Scientist: What surface of the target does this antibody Fv cover? The target is a BsuPI domain-containing intracellular proteinase inhibitor protein from Bacillaceae.

Target sequence: MGLEAKLTYSESGPDSVMLHFVVENNSDASEMVTFRSGQRYDYILYRDGVRIEQFSEGKMFTMIYEEIMVEPGQELSFDIPLKDLQPGRHKVIVWLADSAWPGVRDRLEFDI

Starting design: VH: EVTLKESGPALVKPTQTLTLTCTFSGFSLSTGGMGVGWIRQPPGKALEWLANILWNDQKPYNPSLKNRLTISKDTSKNQVVLTMTNMDPVDTATYYCARLDNSTITVWGQGTMVTVSS VL: DIQMTQSPSSLSASVGDRVTITCLASEDIRKGLAWYQQKPGKAPKLLIYAASNLQSGVPSRFSGSGSGTDYTLTISSLQPEDFATYYCQQYYYLPLTFGGGTKVEIK

Predicted starting complex, target first:
Amino acid sequence: MGLEAKLTYSESGPDSVMLHFVVENNSDASEMVTFRSGQRYDYILYRDGVRIEQFSEGKMFTMIYEEIMVEPGQELSFDIPLKDLQPGRHKVIVWLADSAWPGVRDRLEFDI
Amino acid sequence: EVTLKESGPALVKPTQTLTLTCTFSGFSLSTGGMGVGWIRQPPGKALEWLANILWNDQKPYNPSLKNRLTISKDTSKNQVVLTMTNMDPVDTATYYCARLDNSTITVWGQGTMVTVSS
Amino acid sequence: DIQMTQSPSSLSASVGDRVTITCLASEDIRKGLAWYQQKPGKAPKLLIYAASNLQSGVPSRFSGSGSGTDYTLTISSLQPEDFATYYCQQYYYLPLTFGGGTKVEIK
Repeated sequence: MGLEAKLTYSESGPDSVMLHFVVENNSDASEMVTFRSGQRYDYILYRDGVRIEQFSEGKMFTMIYEEIMVEPGQELSFDIPLKDLQPGRHKVIVWLADSAWPGVRDRLEFDI
Repeated sequence: EVTLKESGPALVKPTQTLTLTCTFSGFSLSTGGMGVGWIRQPPGKALEWLANILWNDQKPYNPSLKNRLTISKDTSKNQVVLTMTNMDPVDTATYYCARLDNSTITVWGQGTMVTVSS
Repeated sequence: DIQMTQSPSSLSASVGDRVTITCLASEDIRKGLAWYQQKPGKAPKLLIYAASNLQSGVPSRFSGSGSGTDYTLTISSLQPEDFATYYCQQYYYLPLTFGGGTKVEIK
């Protein structure tokens, strides 16, 4: 299984949260993550079952190619702000922007 | 050593099409991560990005000018060509080509001044 | 489009001064930011890329810092050859966008 994702959050205001998306190498081997643009992650946000937004929607990332070797026990971390949230039950699904790792994703729910 | 040089007319009449050629050396557009971009600077004003052409033949254009710009490359000649249609006096500027390395503008040509007037 | 707000638009300084120029992006650009120096009649020259990486051949008195939306170029001890206009530029999103420039002049 190589790389595994964990998603947590902290409150950053009355209508905002900071998501903490962590990708850890839990294997005995070095694992390669390849980014073929500036995009590092993507997410979809729902409120009360209704799709609110996707992070990448309407964005055009430049071609910033990067290969990162993640050694055993190392991790990649991303802080993702969600702001101006309306009241309701939210669900967010976050995944790594490397199509070679389609299983590196996680989700959580929270109330505003 | 990486160098780029712009060539084309110094004077263009309104409504005409401007064609600029960037001739470069010291790198190849077939190398991954490489590109050539065009940037202009009106006299006394800030820099404005126009277009890029990348090693993988992606050709992003500045959306404010996209209907007027066409960019192409000849990798065997180490040349990139930019055309800009319907020139207007407000397009008077110094035009630069530049090397991109992983989307960073790293080396600039000396620039060529293009004046648009009747 | 990412707006790059550069401040100040101009400043006057003496040789030996510490100079700080700021650049604010309208959205997080994840350190996809470069700094350029331009002298009159000349092409821009890359100083800093990826917010903090010094380009080869650039004097160590130049440094860059910042993350998210807030970025800074610092010249630790201004030299006579440093009087120029400085531009920030983001390259994380398309279209590529530049700050309005900071002209550094002799006091």

Colleague: Mostly loops, with several exposed hydrophobic side chains, and a little adjoining strand. All the structures and outcomes we discuss are computed predictions, not assay results. Numbering is sequential along each chain, and binder residues are marked heavy or light.

Scientist: If we swap in light Y93E, does the binder hold on any differently?

Colleague: Yes, it is predicted to lose hold. The tyrosine in CDR-L3 lies against target K59 and F61. The glutamate variant cannot be placed reliably, so its contacts offer no explanation. The start remains our working design.

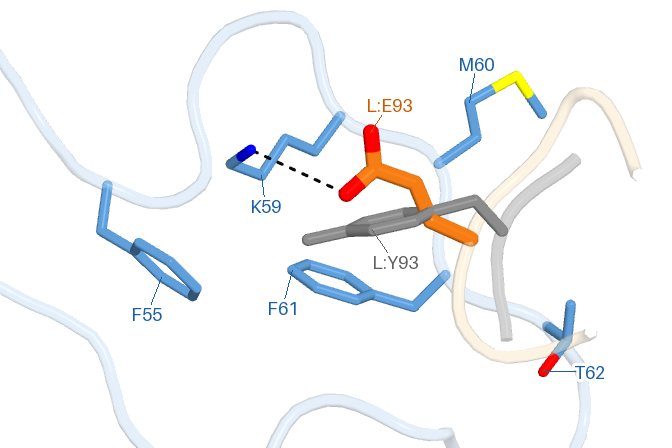
Light Y93E near target K59 and F61, with the old side chain gray, the new one orange and target residues blue. These views use one predicted model apiece and draw its polar contacts as dashes; the text counts only contacts that most of the models share.

Scientist: Is the light G32L variant a weaker or stronger partner?

Colleague: Much stronger, the prediction says. Glycine in CDR-L1 has no lasting contact, whereas leucine reaches target I64, probably filling empty space beside that hydrophobic side chain. Heavy S103 also meets I64, although some contacts elsewhere drop away, including light Y92's hydrogen bond to target G38. This becomes the working design.

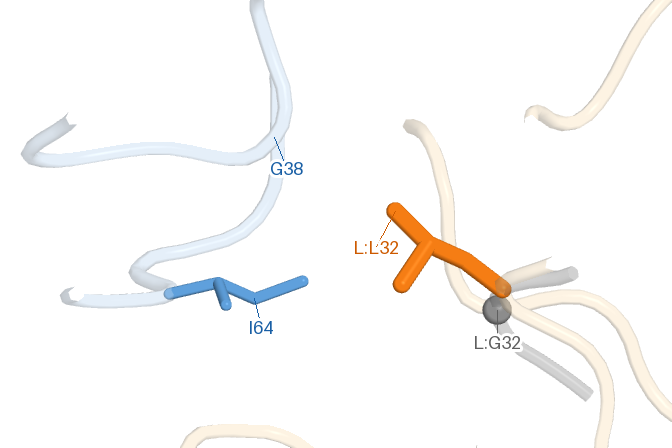
Light G32L beside target G38 and I64.

Scientist: True or false: heavy S103V with light Y91Q would outperform the working design.

Colleague: False, it is expected to underperform badly, so neither edit stays. Heavy S103 hydrogen-bonds to the backbone of target M63, the backbone of light Y91 bonds to target T62, and both residues touch target I64. The variant has no dependable placement, and we cannot divide the blame.

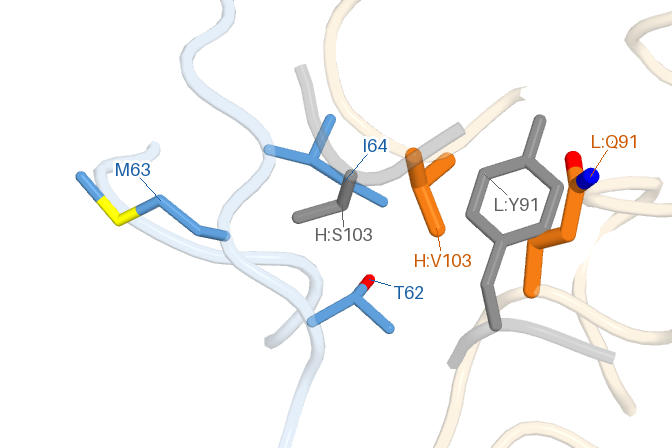
Heavy S103V and light Y91Q around target T62, M63 and I64.

Scientist: Does light Y91K reduce affinity?

Colleague: Yes, predicted affinity falls, and the tyrosine stays. Lysine keeps the backbone hydrogen bond to target T62 and still touches target I64, but heavy S103 loses its contact with I64. A flexible, charged side chain may be a poorer neighbour for that isoleucine than an aromatic ring.

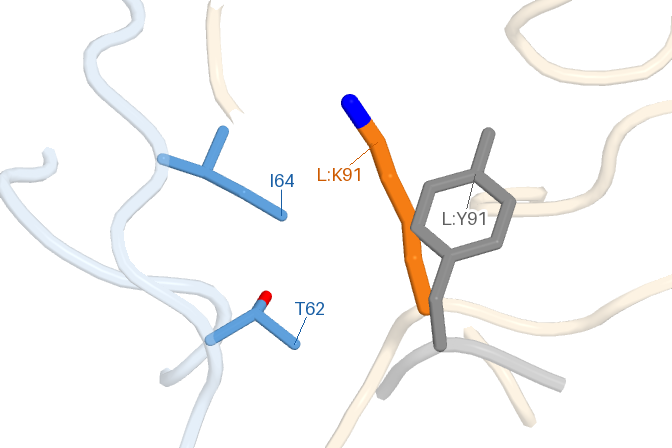
Light Y91K beside target T62 and I64.

Scientist: Does light L94Y favour or disfavour binding?

Colleague: It favours binding in the prediction and joins the working design. Tyrosine preserves leucine's backbone hydrogen bond and contact with target M60, and extends to target F61 and T62. Heavy Q58, P60 and S103 also gain contacts with target M63, M60 and T62, respectively. Broader coverage of the loop plausibly helps.

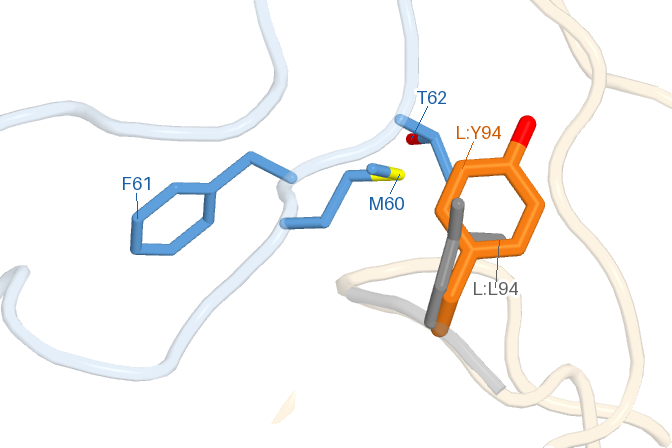
Light L94Y alongside target M60, F61 and T62.

Scientist: With light Y92V swapped in, does the grip change?

Colleague: Yes, the modelled grip is far weaker, so we keep tyrosine. Valine retains the backbone hydrogen bonding to target T62 and the contact with target F61, but falls short of target G38. Light L32 now touches G38 and light R30 meets target R40, while heavy S103 leaves T62. Those shifts apparently cannot replace the fit of the tyrosine.

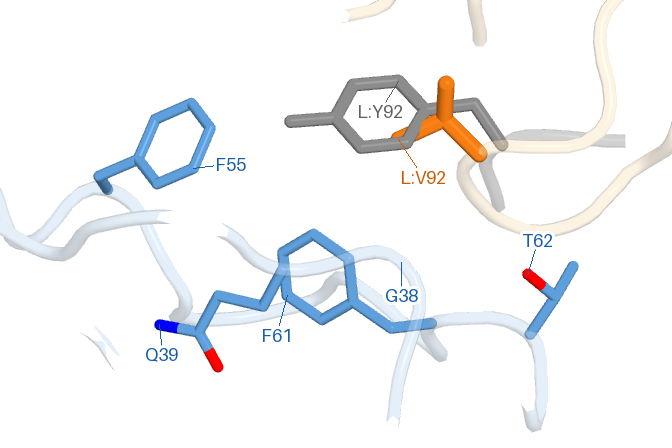
Light Y92V near target G38, F61 and T62.

Scientist: Does heavy N102L with light Y92L make a weaker or stronger partner?

Colleague: A far weaker one, as computed, and both edits are dropped. Heavy N102 rests against target I64 and hydrogen-bonds to the backbone of target Y65, while light Y92 spans target G38 and F61. Leucine offers neither a polar group nor a ring, but no trustworthy structure emerges to show which loss matters.

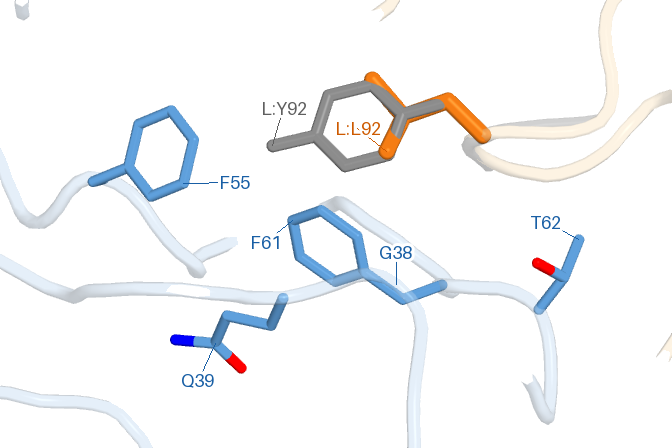
Light Y92L near target G38, F61 and T62.

Scientist: True or false: heavy N56L would bind better than the working design.

Colleague: False, it is predicted to bind far worse and is set aside. Both asparagine and leucine only graze target M63, so the contacts do not explain this round. The asparagine might help shape CDR-H2, but that is conjecture.

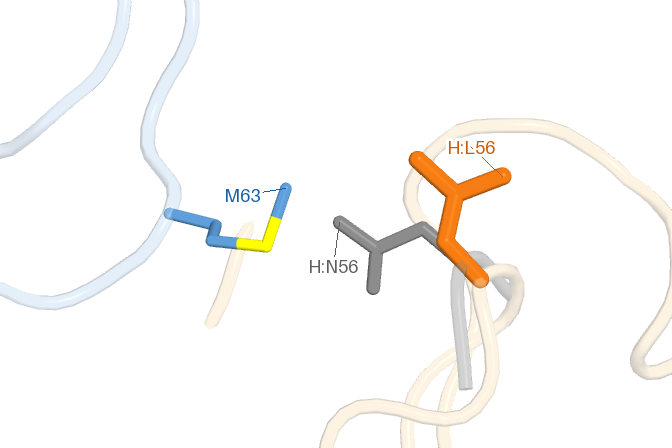
Heavy N56L near target M63.

Scientist: Does light R30M/Y94E lower affinity?

Colleague: No, computed affinity rises, and both edits enter the working design. Light R30 touches target F78, whereas methionine lies against target R40 and Y41 as well. An uncharged, flexible chain may suit that mix of rings and positive charge. Light E94 keeps the backbone bond and contact with target M60 but gives up target F61 and T62, and heavy P60 and S103 lose their contacts with M60 and T62. This round alone cannot credit either edit.

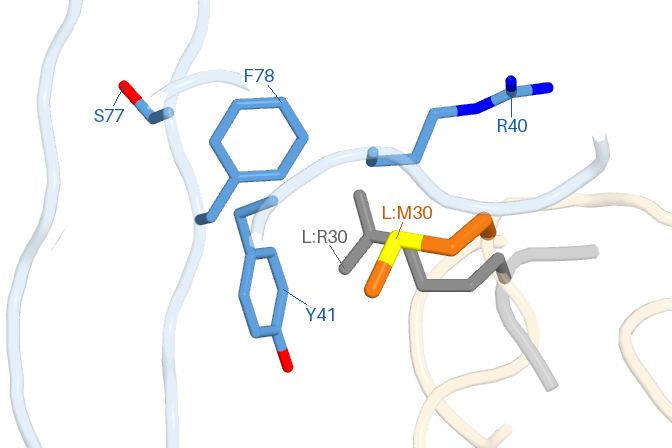
Light R30M beside target R40, Y41 and F78.

Scientist: Tell me whether heavy L54G/S103H favours or disfavours binding.

Colleague: It strongly disfavours predicted binding, so the working design stands. Histidine keeps serine's interactions and adds contact with target T62 and M63. However, glycine loses leucine's contact with M63, and heavy W55 comes away too. Uncovering that methionine is a plausible cost, though the bulkier histidine could also contribute.

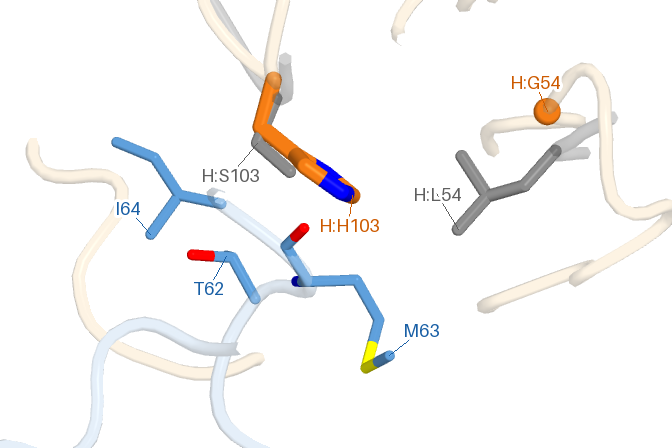
Heavy L54G/S103H around target T62, M63 and I64.

Scientist: If we put in light L32V/Y92E, does the binder hold on differently?

Colleague: Yes, its expected hold loosens, and we take neither edit. Light L32 touches target G38 and I64 in the working design, while valine reaches only I64. Glutamate keeps backbone bonding to target T62 but loses target F61. Light M30 leaves target F78 and heavy S103 leaves I64. The thinner hydrophobic contact seems to outweigh a salt bridge gained between light E27 and target K59.

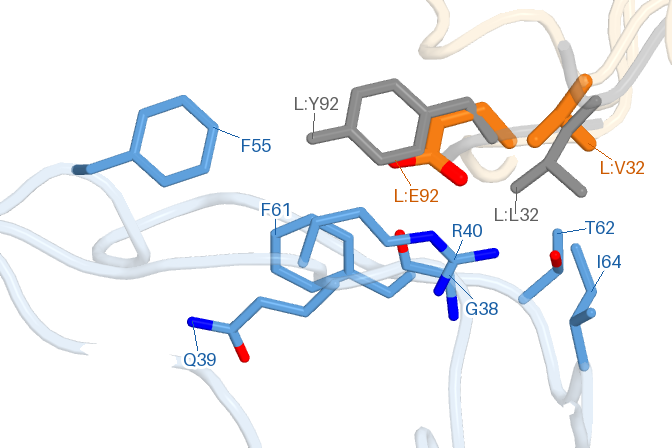
Light L32V/Y92E near target G38, F61, T62 and I64.

Scientist: Is the light Y93E/E94Y variant a stronger partner or a weaker one?

Colleague: Apparently neither: predicted binding is about level, so the working design is unchanged. Light E93 forms a salt bridge with target K59, which the tyrosine leans against, and still touches target F61. Light E27 also pairs with K59, and light Y94 regains target F61 and T62. The edits could each be neutral, or they could cancel.

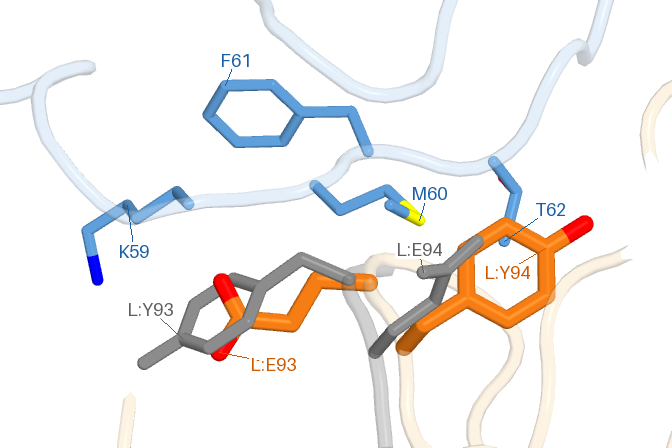
Light Y93E/E94Y alongside target K59, M60, F61 and T62.

Scientist: True or false: light Y92W/Y93W would beat the working design.

Colleague: False, it is predicted to fall far behind, and both tyrosines stay. The tryptophans preserve the old contacts and both reach target F55, with light W92 also hydrogen-bonding to the backbone of target G38. These contacts do not account for the drop. Perhaps adjacent large rings strain the loop.

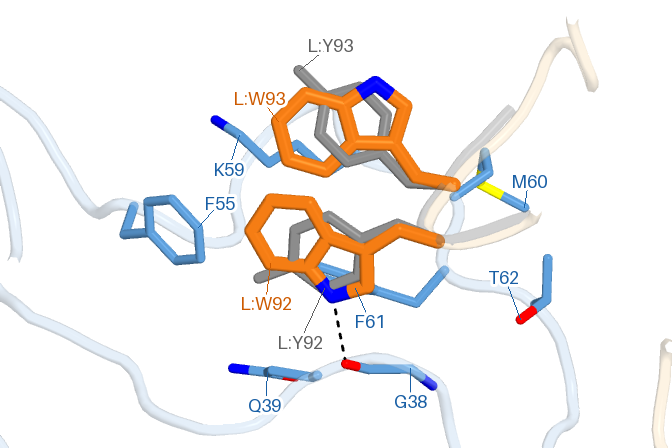
Light Y92W/Y93W near target G38, F55, K59 and F61.

Scientist: Does heavy S103A with light L32M reduce affinity?

Colleague: No, modelled affinity seems steady, and we stay with the working design. Methionine covers target G38 and I64 as leucine does. Alanine keeps the I64 contact but loses serine's hydrogen bond to target M63, suggesting that this bond is dispensable, at least in this pairing.

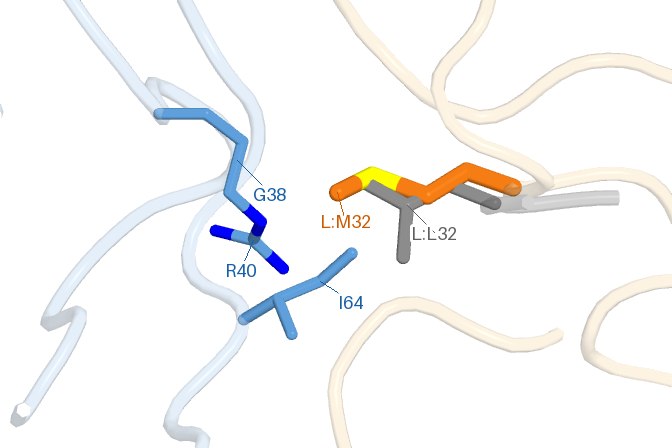
Light L32M beside target G38, R40 and I64.

Scientist: On the present working design, does light Y93E alone favour or disfavour binding?

Colleague: It disfavours binding in the prediction and is not kept. Light E93 and E27 both form salt bridges with target K59, but the tyrosine's contact with target F61 disappears. Charge pairing seems a poor substitute for it. Since adding light E94Y brings this same edit to a tie, that tyrosine probably compensates.

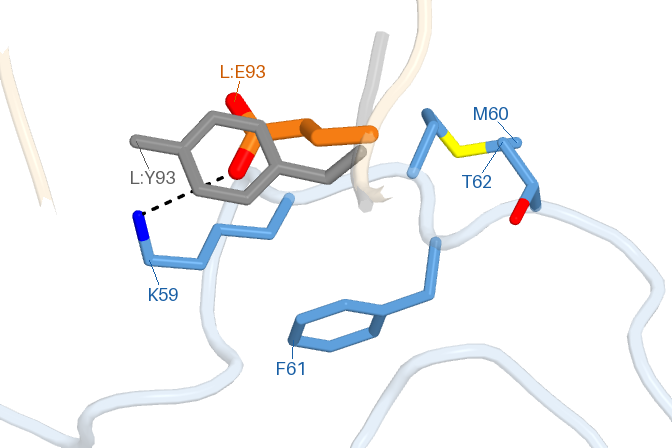
Light Y93E near target K59 and F61.

Scientist: Which design is best overall?

Colleague: The one carrying light R30M/G32L/L94E, with the heavy chain unchanged. It is predicted to bind far better than the start, and its interface is modelled with confidence.

Final design: VH: EVTLKESGPALVKPTQTLTLTCTFSGFSLSTGGMGVGWIRQPPGKALEWLANILWNDQKPYNPSLKNRLTISKDTSKNQVVLTMTNMDPVDTATYYCARLDNSTITVWGQGTMVTVSS VL: DIQMTQSPSSLSASVGDRVTITCLASEDIMKLLAWYQQKPGKAPKLLIYAASNLQSGVPSRFSGSGSGTDYTLTISSLQPEDFATYYCQQYYYEPLTFGGGTKVEIK

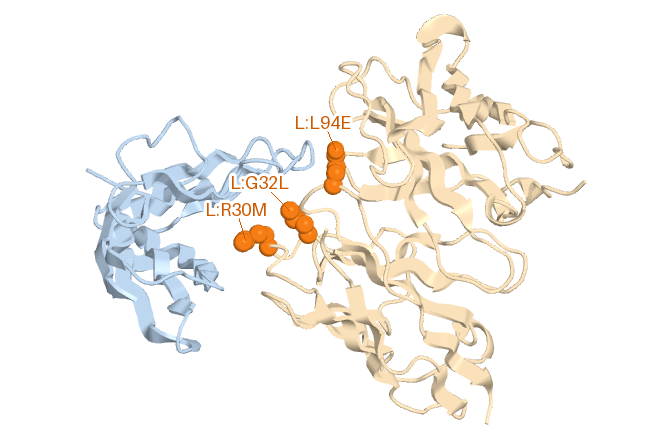
The whole final complex, with the target pale blue, the binder pale orange and side chains that differ from the start as orange spheres.

Scientist: So what does this target want from a binder?

Colleague: The predictions favour backbone hydrogen bonds along its loop from K59 to Y65, surrounded by well-fitted hydrophobic contact. Light Y91, Y92 and E94 supply backbone bonds to target T62 and M60. Heavy L54, W55 and Q58 cover target M63, and heavy N102 bonds to target Y65.

The clearest gain comes from a hydrophobic side chain at light 32 reaching target I64, with leucine or possibly methionine. Tyrosine is preferred at light 91, 92 and 93. Methionine appears to suit light 30, beside target R40, Y41 and F78, though it arrives only in a paired edit. Light 94 accepts varied side chains, and tyrosine may serve better there than the retained glutamate. Small residues look safest at heavy 103.

The predictions argue against putting charge at light 91 to 93, shrinking light Y92, enlarging light Y92 and Y93 together, or replacing heavy N56 with leucine. Paired edits also suggest caution at heavy L54 and N102. An added salt bridge or a wider contact does not by itself improve predicted binding.